# Design review: an antibody Fv against a CIAO1-like protein

The target is the putative cytosolic iron-sulfur protein assembly protein CIAO1-like protein of *Smittium culicis*.

Target sequence: MCKLTEIQVLTGHEGQVWKVRWNPAGDRLLSCSGDKSIRLWAPLNPSILKQIHSPPSRKDSGWTCLFNLDNAHKRAVRHVCFEPTSGQVFASASFDGTCAIWDQNYSKGS

Starting Fv, numbered sequentially along each chain: VH: QVQLQESGPGLVAPSQSLSITCTVSGFSLTKYNVNWVRQPPGKGLEWLGMILYDGYAGYNSALKSRLSISKDNSKSQVFLKMNSLHTDDTARYYCARAEELTMDYWGQGTTLTVSS VL: DIVLTQSPASLSASVGETVTITCRASGNINKYLAWYQQKQGKSPQLLVYYASRLADGVPSRFSGSGSGTQYSLKINSLQPDDFGSYYCQHEKSLPLTFGGGTKLEIK

This is the structural model for those sequences.
Amino acid sequence: MCKLTEIQVLTGHEGQVWKVRWNPAGDRLLSCSGDKSIRLWAPLNPSILKQIHSPPSRKDSGWTCLFNLDNAHKRAVRHVCFEPTSGQVFASASFDGTCAIWDQNYSKGS
Amino acid sequence: QVQLQESGPGLVAPSQSLSITCTVSGFSLTKYNVNWVRQPPGKGLEWLGMILYDGYAGYNSALKSRLSISKDNSKSQVFLKMNSLHTDDTARYYCARAEELTMDYWGQGTTLTVSS
Amino acid sequence: DIVLTQSPASLSASVGETVTITCRASGNINKYLAWYQQKQGKSPQLLVYYASRLADGVPSRFSGSGSGTQYSLKINSLQPDDFGSYYCQHEKSLPLTFGGGTKLEIK
């Protein structure tokens, strides 16, 4: 049996968190809530993704909220999911009877 | 030695678009984030947005519809574009490096004047 | 968005005095707060991050403190080089925001 360690608690939602979903690459987490919002969480530098192969240089924080869509839907947001290949877009579903498609703001350098 | 240098047009007419380039040295854009911050004459600092090491861009909520931030990692350049300029956009524009969200190195800034 | 309210907006003090500048956040930022100094005509420079950690090269007469929504920057034994403007910035989440600034002037 593996030893489980809590790495971080992601705070900010003001209602029940109904679902969380990893993007395909594992470097983004979506959450949706009864507070009608969707949040995107991510690590802010590449060393966090490597799961502590080097000690943190300045902060203990790992994952941070990149955006909060606090008016994403008119009622509770019950599901979110990423597009399964690139994770460039994601969908949400709400008790307001709608689904929405959201595009992330990426600028990929080489 | 970490350096950031902004370059832009200096003077632009209202309703036109702004393009400013931040050229960086001494660090990799694949390991650090870059912020854009502006300061109108005699006023405080206003965060415009940032681009993360992996290419994600986040923006000031009030300016989001007019802003675009992109980068070219191989050229060590970060780009700020702002559309539909107003005279209120007259300011000094800075780029600043962050390991996470704290801006530890700043450029000298470049002044933009929006005037007829 | 998190709004940061700095006070005072301006402050006059003499060399050798101790001053305190405050920054109040509209929501809990869990010590994710930085302080910057901007001298007249210059770019901002980082002084403090994570509420109380001094950036490299910053004199120990600067100190930051606070938690929750209330934060302070204290400058002991003011030097001539300390006059200028001071800004807080939260690092809790995007979007980032700055406080309105505090101008520290020589008396």
């Amino acid at each position: 049996m593996c030893k489980l360690t809590e790495i971080q608690v992601l705070t900010g939602h003001e209602g029940q968190v109904w679902k969380v979903r990893w993007n395909p690459a594992g470097d983004r987490l979506l959450s949706c809530s009864g507070d009608k919002s969707i949040r995107l969480w991510a690590p802010l530098n590449p060393s966090i993704l490597k799961q502590i192969h080097s000690p943190p240089s300045r902060k203990d924080s790992g994952w941070t909220c990149l955006f909060n869509l606090d008016n994403a839907h008119k009622r509770a947001v019950r599901h979110v999911c990423f597009e399964p290949t690139s994770g460039q877009v994601f969908a949400s579903a709400s008790f307001d009877g709608t689904c929405a498609i959201w595009d992330q703001n990426y600028s990929k350098g080489s | 030695q970490v350096q950031l240098q902004e370059s832009g047009p200096g003077l632009v007419a209202p309703s036109q678009s702004l393009s400013i380039t931040c050229t960086v040295s001494g660090f990799s854009l694949t390991k650090y984030n870059v912020n854009w911050v502006r300061q109108p004459p005699g006023k405080g600092l206003e965060w415009l947005g940032m681009i993360l090491y992996d290419g994600y861009a986040g923006y000031n909520s009030a300016l989001k519809s007019r802003l675009s931030i992109s980068k070219d990692n191989s050229k060590s350049q970060v780009f700020l574009k702002m559309n539909s300029l107003h005279t209120d956009d007259t300011a000094r524009y800075y780029c600043a490096r962050a390991e996470e969200l704290t801006m530890d190195y700043w450029g000298q800034g470049t002044t933009l004047t929006v005037s007829s | 968005d998190i709004v940061l309210t700095q006070s005072p907006a301006s402050l006059s003090a003499s060399v050798g005095e101790t001053v305190t500048i405050t920054c109040r956040a509209s929501g809990n930022i869990n010590k994710y707060l930085a302080w910057y100094q901007q001298k007249q005509g210059k770019s901002p420079q980082l002084l403090v991050y994570y509420a109380s950690r001094l950036a490299d090269g910053v004199p120990s007469r600067f100190s930051g403190s606070g938690s929750g929504t209330q934060y302070s920057l204290k400058i002991n034994s003011l030097q001539p080089d300390d006059f200028g403007s001071y800004y807080c910035q939260h690092e809790k989440s995007l979007p980032l925001t700055f406080g309105g600034g505090t101008k520290l002037e020589i008396k």

Nothing here is measured in a laboratory: the structures are predicted, and each effect is judged by a computed interface score.

## The heavy-chain loops and light-chain CDR-L2 and CDR-L3

Candidate 1 changes heavy-chain tyrosine 53 to phenylalanine and heavy-chain threonine 102 to serine, and is superior to the starting design by the score. Without its hydroxyl, the CDR-H2 ring gives up a hydrogen bond to the backbone of target Pro43 but still lies against Leu44, Asn45 and Pro46. In CDR-H3, the threonine only grazes target Arg58 and Lys59, whereas the smaller serine hydrogen bonds to Arg58. Either substitution could account for the gain, and both enter the working design.

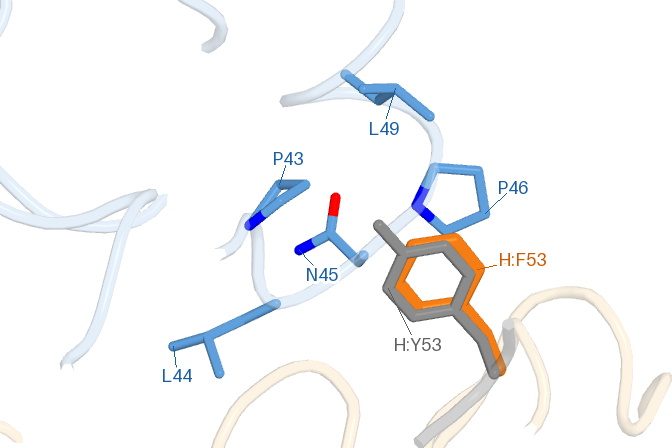
Heavy-chain tyrosine 53 to phenylalanine beside target Pro43 to Pro46, with the old side chain gray, the new one orange and target residues blue. The close-ups each come from a single predicted structure, whose polar contacts are dashed; the text follows the consensus of the predictions, so the two can differ.

Candidate 2, light-chain arginine 53 to glycine with light-chain leucine 94 to histidine, scores as inferior to the working design. Glycine in CDR-L2 loses the arginine's hydrogen bond to the backbone of target Ser57. Histidine in CDR-L3 keeps the leucine's backbone hydrogen bond with target Cys65 and its contact with Leu66, though a polar ring may suit that nonpolar neighbor less well.

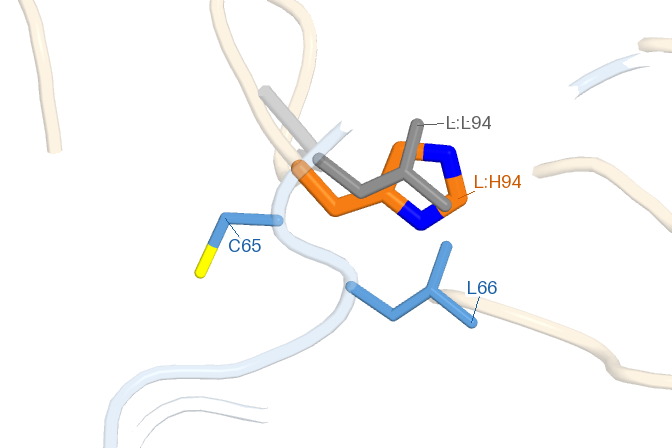
Light-chain leucine 94 to histidine, next to target Cys65 and Leu66.

Candidate 3 combines heavy-chain tyrosine 59 to phenylalanine with light-chain leucine 94 to isoleucine, and the score rates it inferior. Neither ring at heavy-chain 59 has a lasting target contact. Isoleucine only skims target Thr64, Cys65 and Leu66, without the backbone hydrogen bond, and neighboring light-chain Ser93 also leaves Cys65. Since isoleucine is just as nonpolar as leucine, its branching near the backbone may be the difficulty.

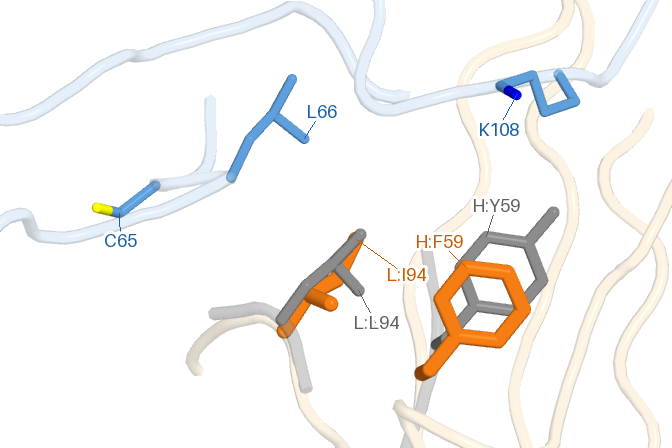
Light-chain leucine 94 to isoleucine and heavy-chain tyrosine 59 to phenylalanine, with target Cys65, Leu66 and Lys108.

With heavy-chain tyrosine 56 to leucine and light-chain tyrosine 50 to aspartate, candidate 4 is inferior by the score. The leucine keeps the contact with target Leu66 and adds Arg28. The aspartate trades a hydrogen bond to the backbone of target Lys59 for a salt bridge with Arg58. However, the pose shifts, separating heavy-chain Lys31 from target Pro46 and breaking the hydrogen bond from light-chain Lys92 to target Thr11. These losses may outweigh the new charge pair.

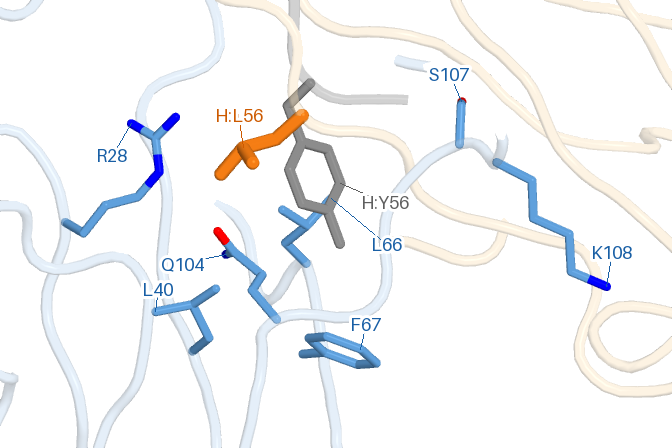
Heavy-chain tyrosine 56 to leucine among target residues including Arg28, Leu40 and Leu66.

Candidate 5 takes heavy-chain alanine 57 to proline and heavy-chain glutamate 100 to asparagine, and comes out superior by the score. Proline rests against target Tyr106, where alanine has no regular contact, and its ring may also stiffen CDR-H2. Asparagine retains the glutamate's contact with target Leu44 and hydrogen bond to Asn45, while giving up Arg58 and Ser61. A negative charge thus seems dispensable here. The two effects cannot be separated, and both substitutions join the working design.

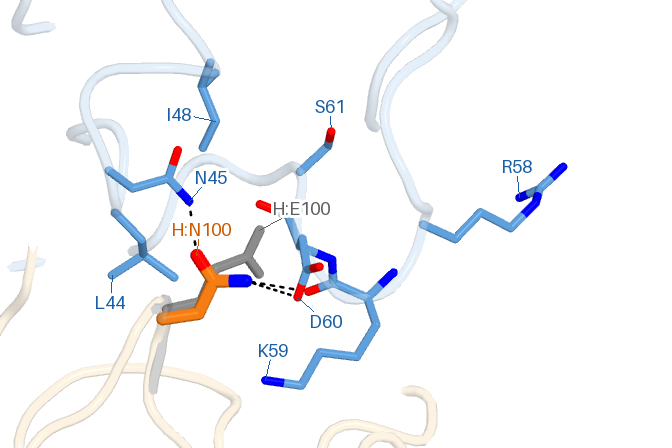
Heavy-chain glutamate 100 to asparagine, near target Leu44, Asn45 and Arg58 to Ser61.

## Around target Leu66 and the Leu44 loop

Candidate 6 pairs heavy-chain aspartate 54 to threonine with light-chain leucine 94 to glutamine and is far inferior by the score. In the working design, the aspartate forms a salt bridge with target Arg28, despite the like charge of nearby Asp27, and the leucine lies against target Leu66. The variant cannot be placed reliably, so its contacts are unknown. Removing a charge pair while making a nonpolar contact polar is a plausible cause.

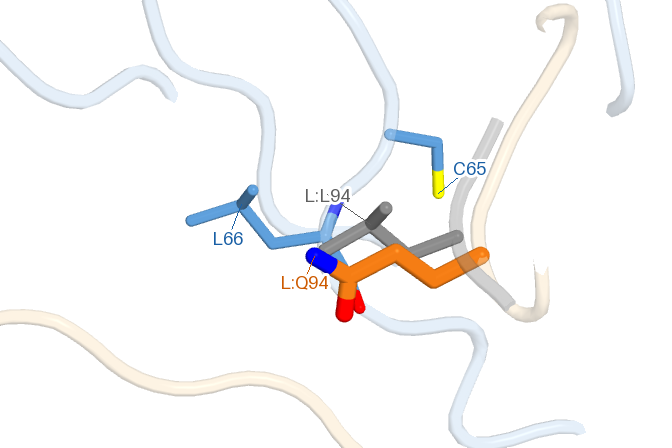
Light-chain leucine 94 to glutamine, overlaid on the working design's pose beside target Cys65 and Leu66.

In candidate 7, heavy-chain leucine 52 to serine and light-chain leucine 94 to aspartate give a far inferior score. Both original leucines touch target Leu66, and the prediction finds no trustworthy arrangement without them. A small polar residue and a charged one would probably cover that hydrophobic side chain poorly, since burying a carboxylate without a partner is costly.

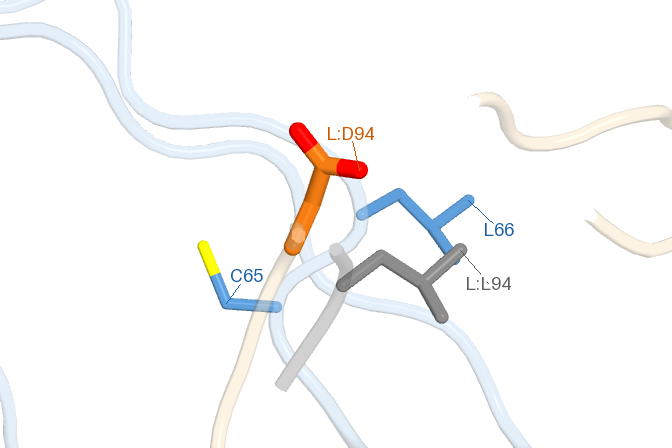
Light-chain leucine 94 to aspartate, superimposed on the working design's pose with target Cys65 and Leu66.

Candidate 8 changes heavy-chain phenylalanine 53 to histidine and light-chain asparagine 30 to serine; by the score it is inferior by a wide margin. Phenylalanine spans target Pro43 to Pro46, but histidine reaches only Pro46, and heavy-chain Asn100 loses target Leu44 and Asn45 as well. In CDR-L1, the asparagine's hydrogen bond to target Thr11 dwindles to a faint touch with the shorter serine. Both regions loosen in the model, and either may contribute.

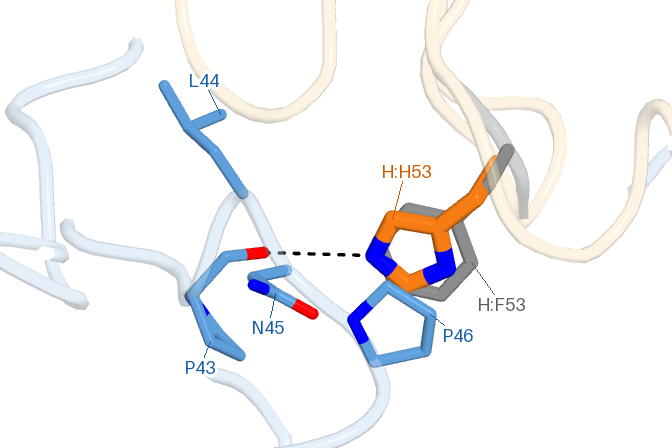
Heavy-chain phenylalanine 53 to histidine, with target Pro43, Leu44, Asn45 and Pro46.

Heavy-chain asparagine 33 to serine and light-chain leucine 94 to serine make up candidate 9, which scores as far inferior. The CDR-H1 asparagine hydrogen bonds to the backbone of target Leu44, while the leucine engages target Cys65 and Leu66. The new complex is too uncertain to interpret, but serine may be too short for the first role and too small and polar for the second.

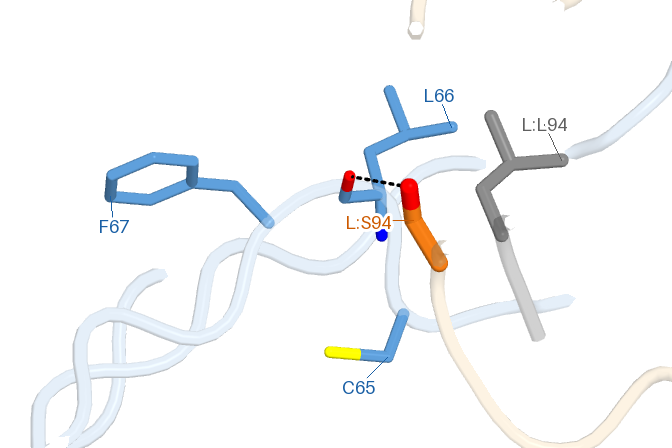
Light-chain leucine 94 to serine, alongside target Cys65, Leu66 and Phe67.

Candidate 10 carries heavy-chain leucine 101 to isoleucine and light-chain tyrosine 50 to tryptophan, and its score is greatly inferior. The leucine sits against target Leu44, whereas the tyrosine has no persistent contact in the current working design. No dependable pose emerges for the variant. Altered branching in CDR-H3 or extra bulk in CDR-L2 could disturb the fit, but the contacts cannot say which.

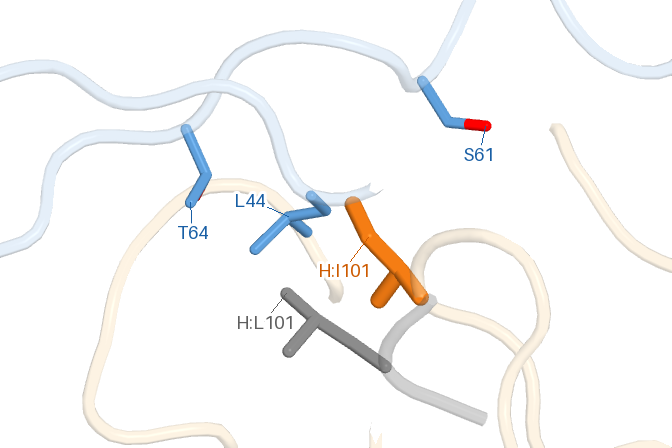
Heavy-chain leucine 101 to isoleucine, near target Leu44, Ser61 and Thr64.

Candidate 11, heavy-chain tyrosine 56 to phenylalanine plus light-chain leucine 94 to phenylalanine, is far inferior by the score. Heavy-chain Phe56 keeps target Leu66 and Tyr106 and adds Leu40. Light-chain Phe94 preserves both the backbone bond to target Cys65 and the contact with Leu66. The contacts do not explain so large a drop.

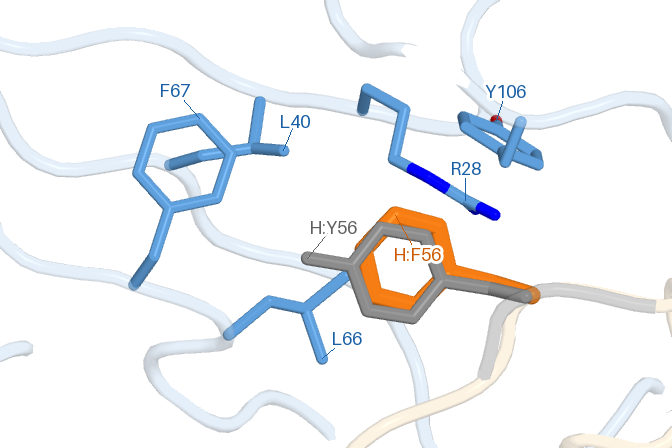
Heavy-chain tyrosine 56 to phenylalanine, amid target residues including Leu40, Leu66 and Tyr106.

## Target Thr11, Tyr106 and the Arg58 loop

Candidate 12 changes light-chain asparagine 30 to glutamate and light-chain arginine 53 to serine, and the score finds it superior. The longer glutamate keeps the hydrogen bond to target Thr11 and also nestles against that residue. The arginine has no stable contact by this stage, and serine only brushes target Lys59. Elsewhere, target Arg58 gains a salt bridge with heavy-chain Glu99 and a hydrogen bond with heavy-chain Ser102, while light-chain Tyr49 meets target Asp60. Removing a positive charge near target Arg58 and Lys59 may let their loop settle, although the glutamate could matter as much. The working design takes both substitutions.

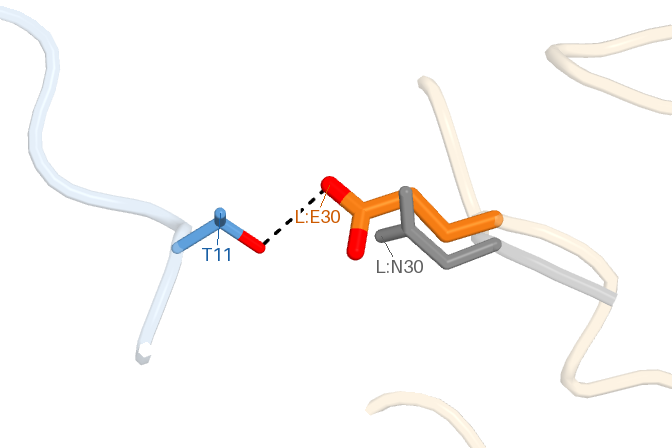
Light-chain asparagine 30 to glutamate, beside target Thr11.

Candidate 13 applies heavy-chain proline 57 to alanine and light-chain serine 53 to glycine, with an inferior score. Alanine loses the contact with target Tyr106, and glycine loses the slight touch on Lys59. The salt bridge from heavy-chain Glu99 to target Arg58 also goes, as does a hydrogen bond from heavy-chain Asn100 to target Asp60. Both substitutions allow more backbone freedom, which may explain why the losses spread.

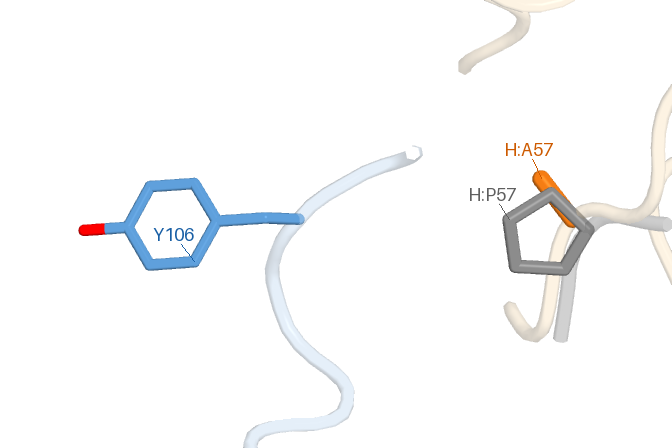
Heavy-chain proline 57 to alanine, next to target Tyr106.

With heavy-chain tyrosine 56 to valine and heavy-chain proline 57 to threonine, candidate 14 proves inferior by the score. Both original rings lean on target Tyr106. Valine keeps only target Leu66, threonine scarcely reaches target Ser107, and heavy-chain Leu52 comes away from Leu66. The result is consistent with a useful role for the CDR-H2 contact with target Tyr106.

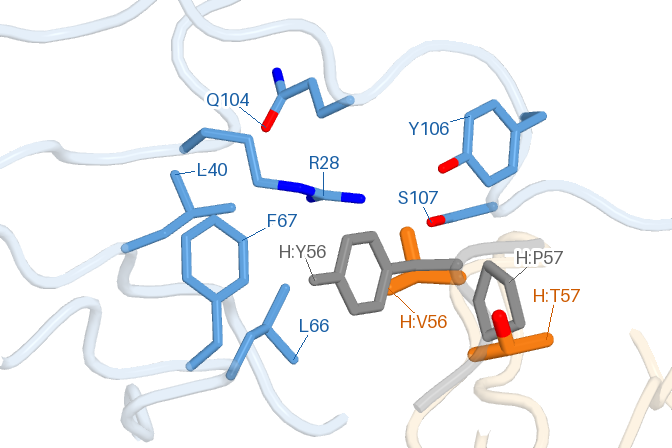
Heavy-chain tyrosine 56 to valine and proline 57 to threonine, with target residues including Leu66, Tyr106 and Ser107.

Candidate 15 joins heavy-chain leucine 101 to valine with light-chain glutamate 91 to histidine and scores as inferior. Valine still touches target Leu44, and histidine replaces a like-charge approach to target Asp60 with direct contact, which looks favorable locally. Yet heavy-chain Phe53, Asn100 and Ser102 lose their respective interactions with target Pro43, Leu44 and Arg58. New contacts, including heavy-chain Leu52 with target Leu44, apparently do not compensate.

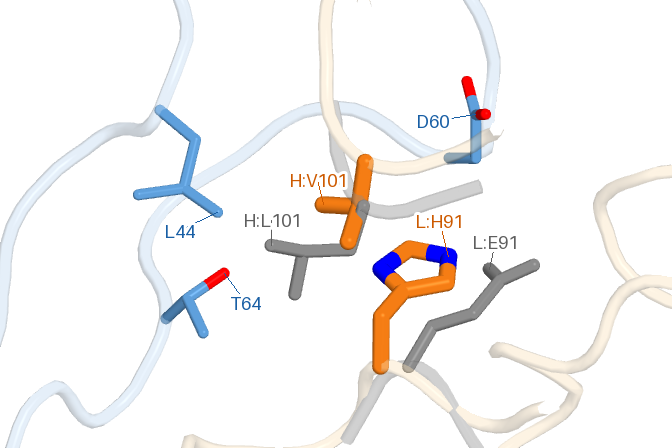
Heavy-chain leucine 101 to valine and light-chain glutamate 91 to histidine, with target Leu44, Asp60 and Thr64.

## The interface as a whole

The best design is candidate 12, far superior to the start by the score and with a confidently predicted interface. It carries heavy-chain Phe53, Pro57, Asn100 and Ser102, and light-chain Glu30 and Ser53.

Final sequence: VH: QVQLQESGPGLVAPSQSLSITCTVSGFSLTKYNVNWVRQPPGKGLEWLGMILFDGYPGYNSALKSRLSISKDNSKSQVFLKMNSLHTDDTARYYCARAENLSMDYWGQGTTLTVSS VL: DIVLTQSPASLSASVGETVTITCRASGNIEKYLAWYQQKQGKSPQLLVYYASSLADGVPSRFSGSGSGTQYSLKINSLQPDDFGSYYCQHEKSLPLTFGGGTKLEIK

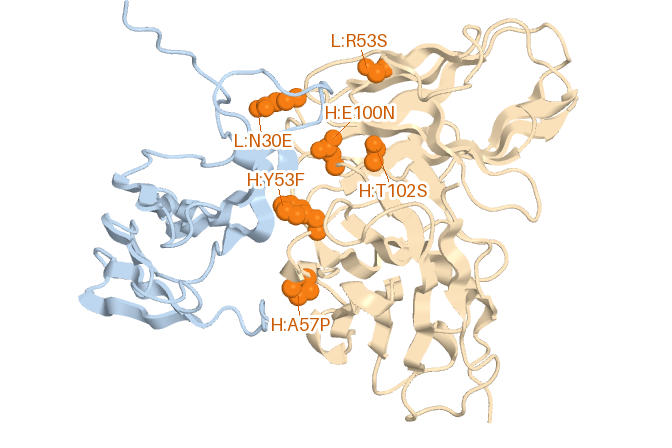
The whole final complex, with the target pale blue, the binder pale orange and side chains that differ from the start as orange spheres.

Because every candidate changes a pair of residues, preferences at single positions remain inferences. The predictions favor nonpolar cover for target Leu66, supplied by light-chain Leu94 and heavy-chain Leu52 and Tyr56. Light-chain Leu94 also pairs its backbone with target Cys65, and heavy-chain Tyr56 and Pro57 extend the patch to target Tyr106. On the target's Leu44 loop, they favor an aromatic ring at heavy-chain 53, leucine at heavy-chain 101, and hydrogen-bonding amides at heavy-chain 33 and 100.

Around these patches, the favored design offers polar partners: heavy-chain Asp54 for target Arg28, heavy-chain Glu99 and Ser102 for target Arg58, and light-chain Glu30 and Lys92 for target Thr11. A small neutral serine sits at light-chain 53, and light-chain Tyr32, Tyr49 and Tyr50 line target Asp60.

The predictions disfavor every candidate that replaces light-chain Leu94 or Tyr50, or heavy-chain Tyr56 or Leu101, even with a similar side chain. They also argue against glycine at light-chain 53, polar replacements within the nonpolar patches, and improving one charge interaction at the expense of the surrounding contacts.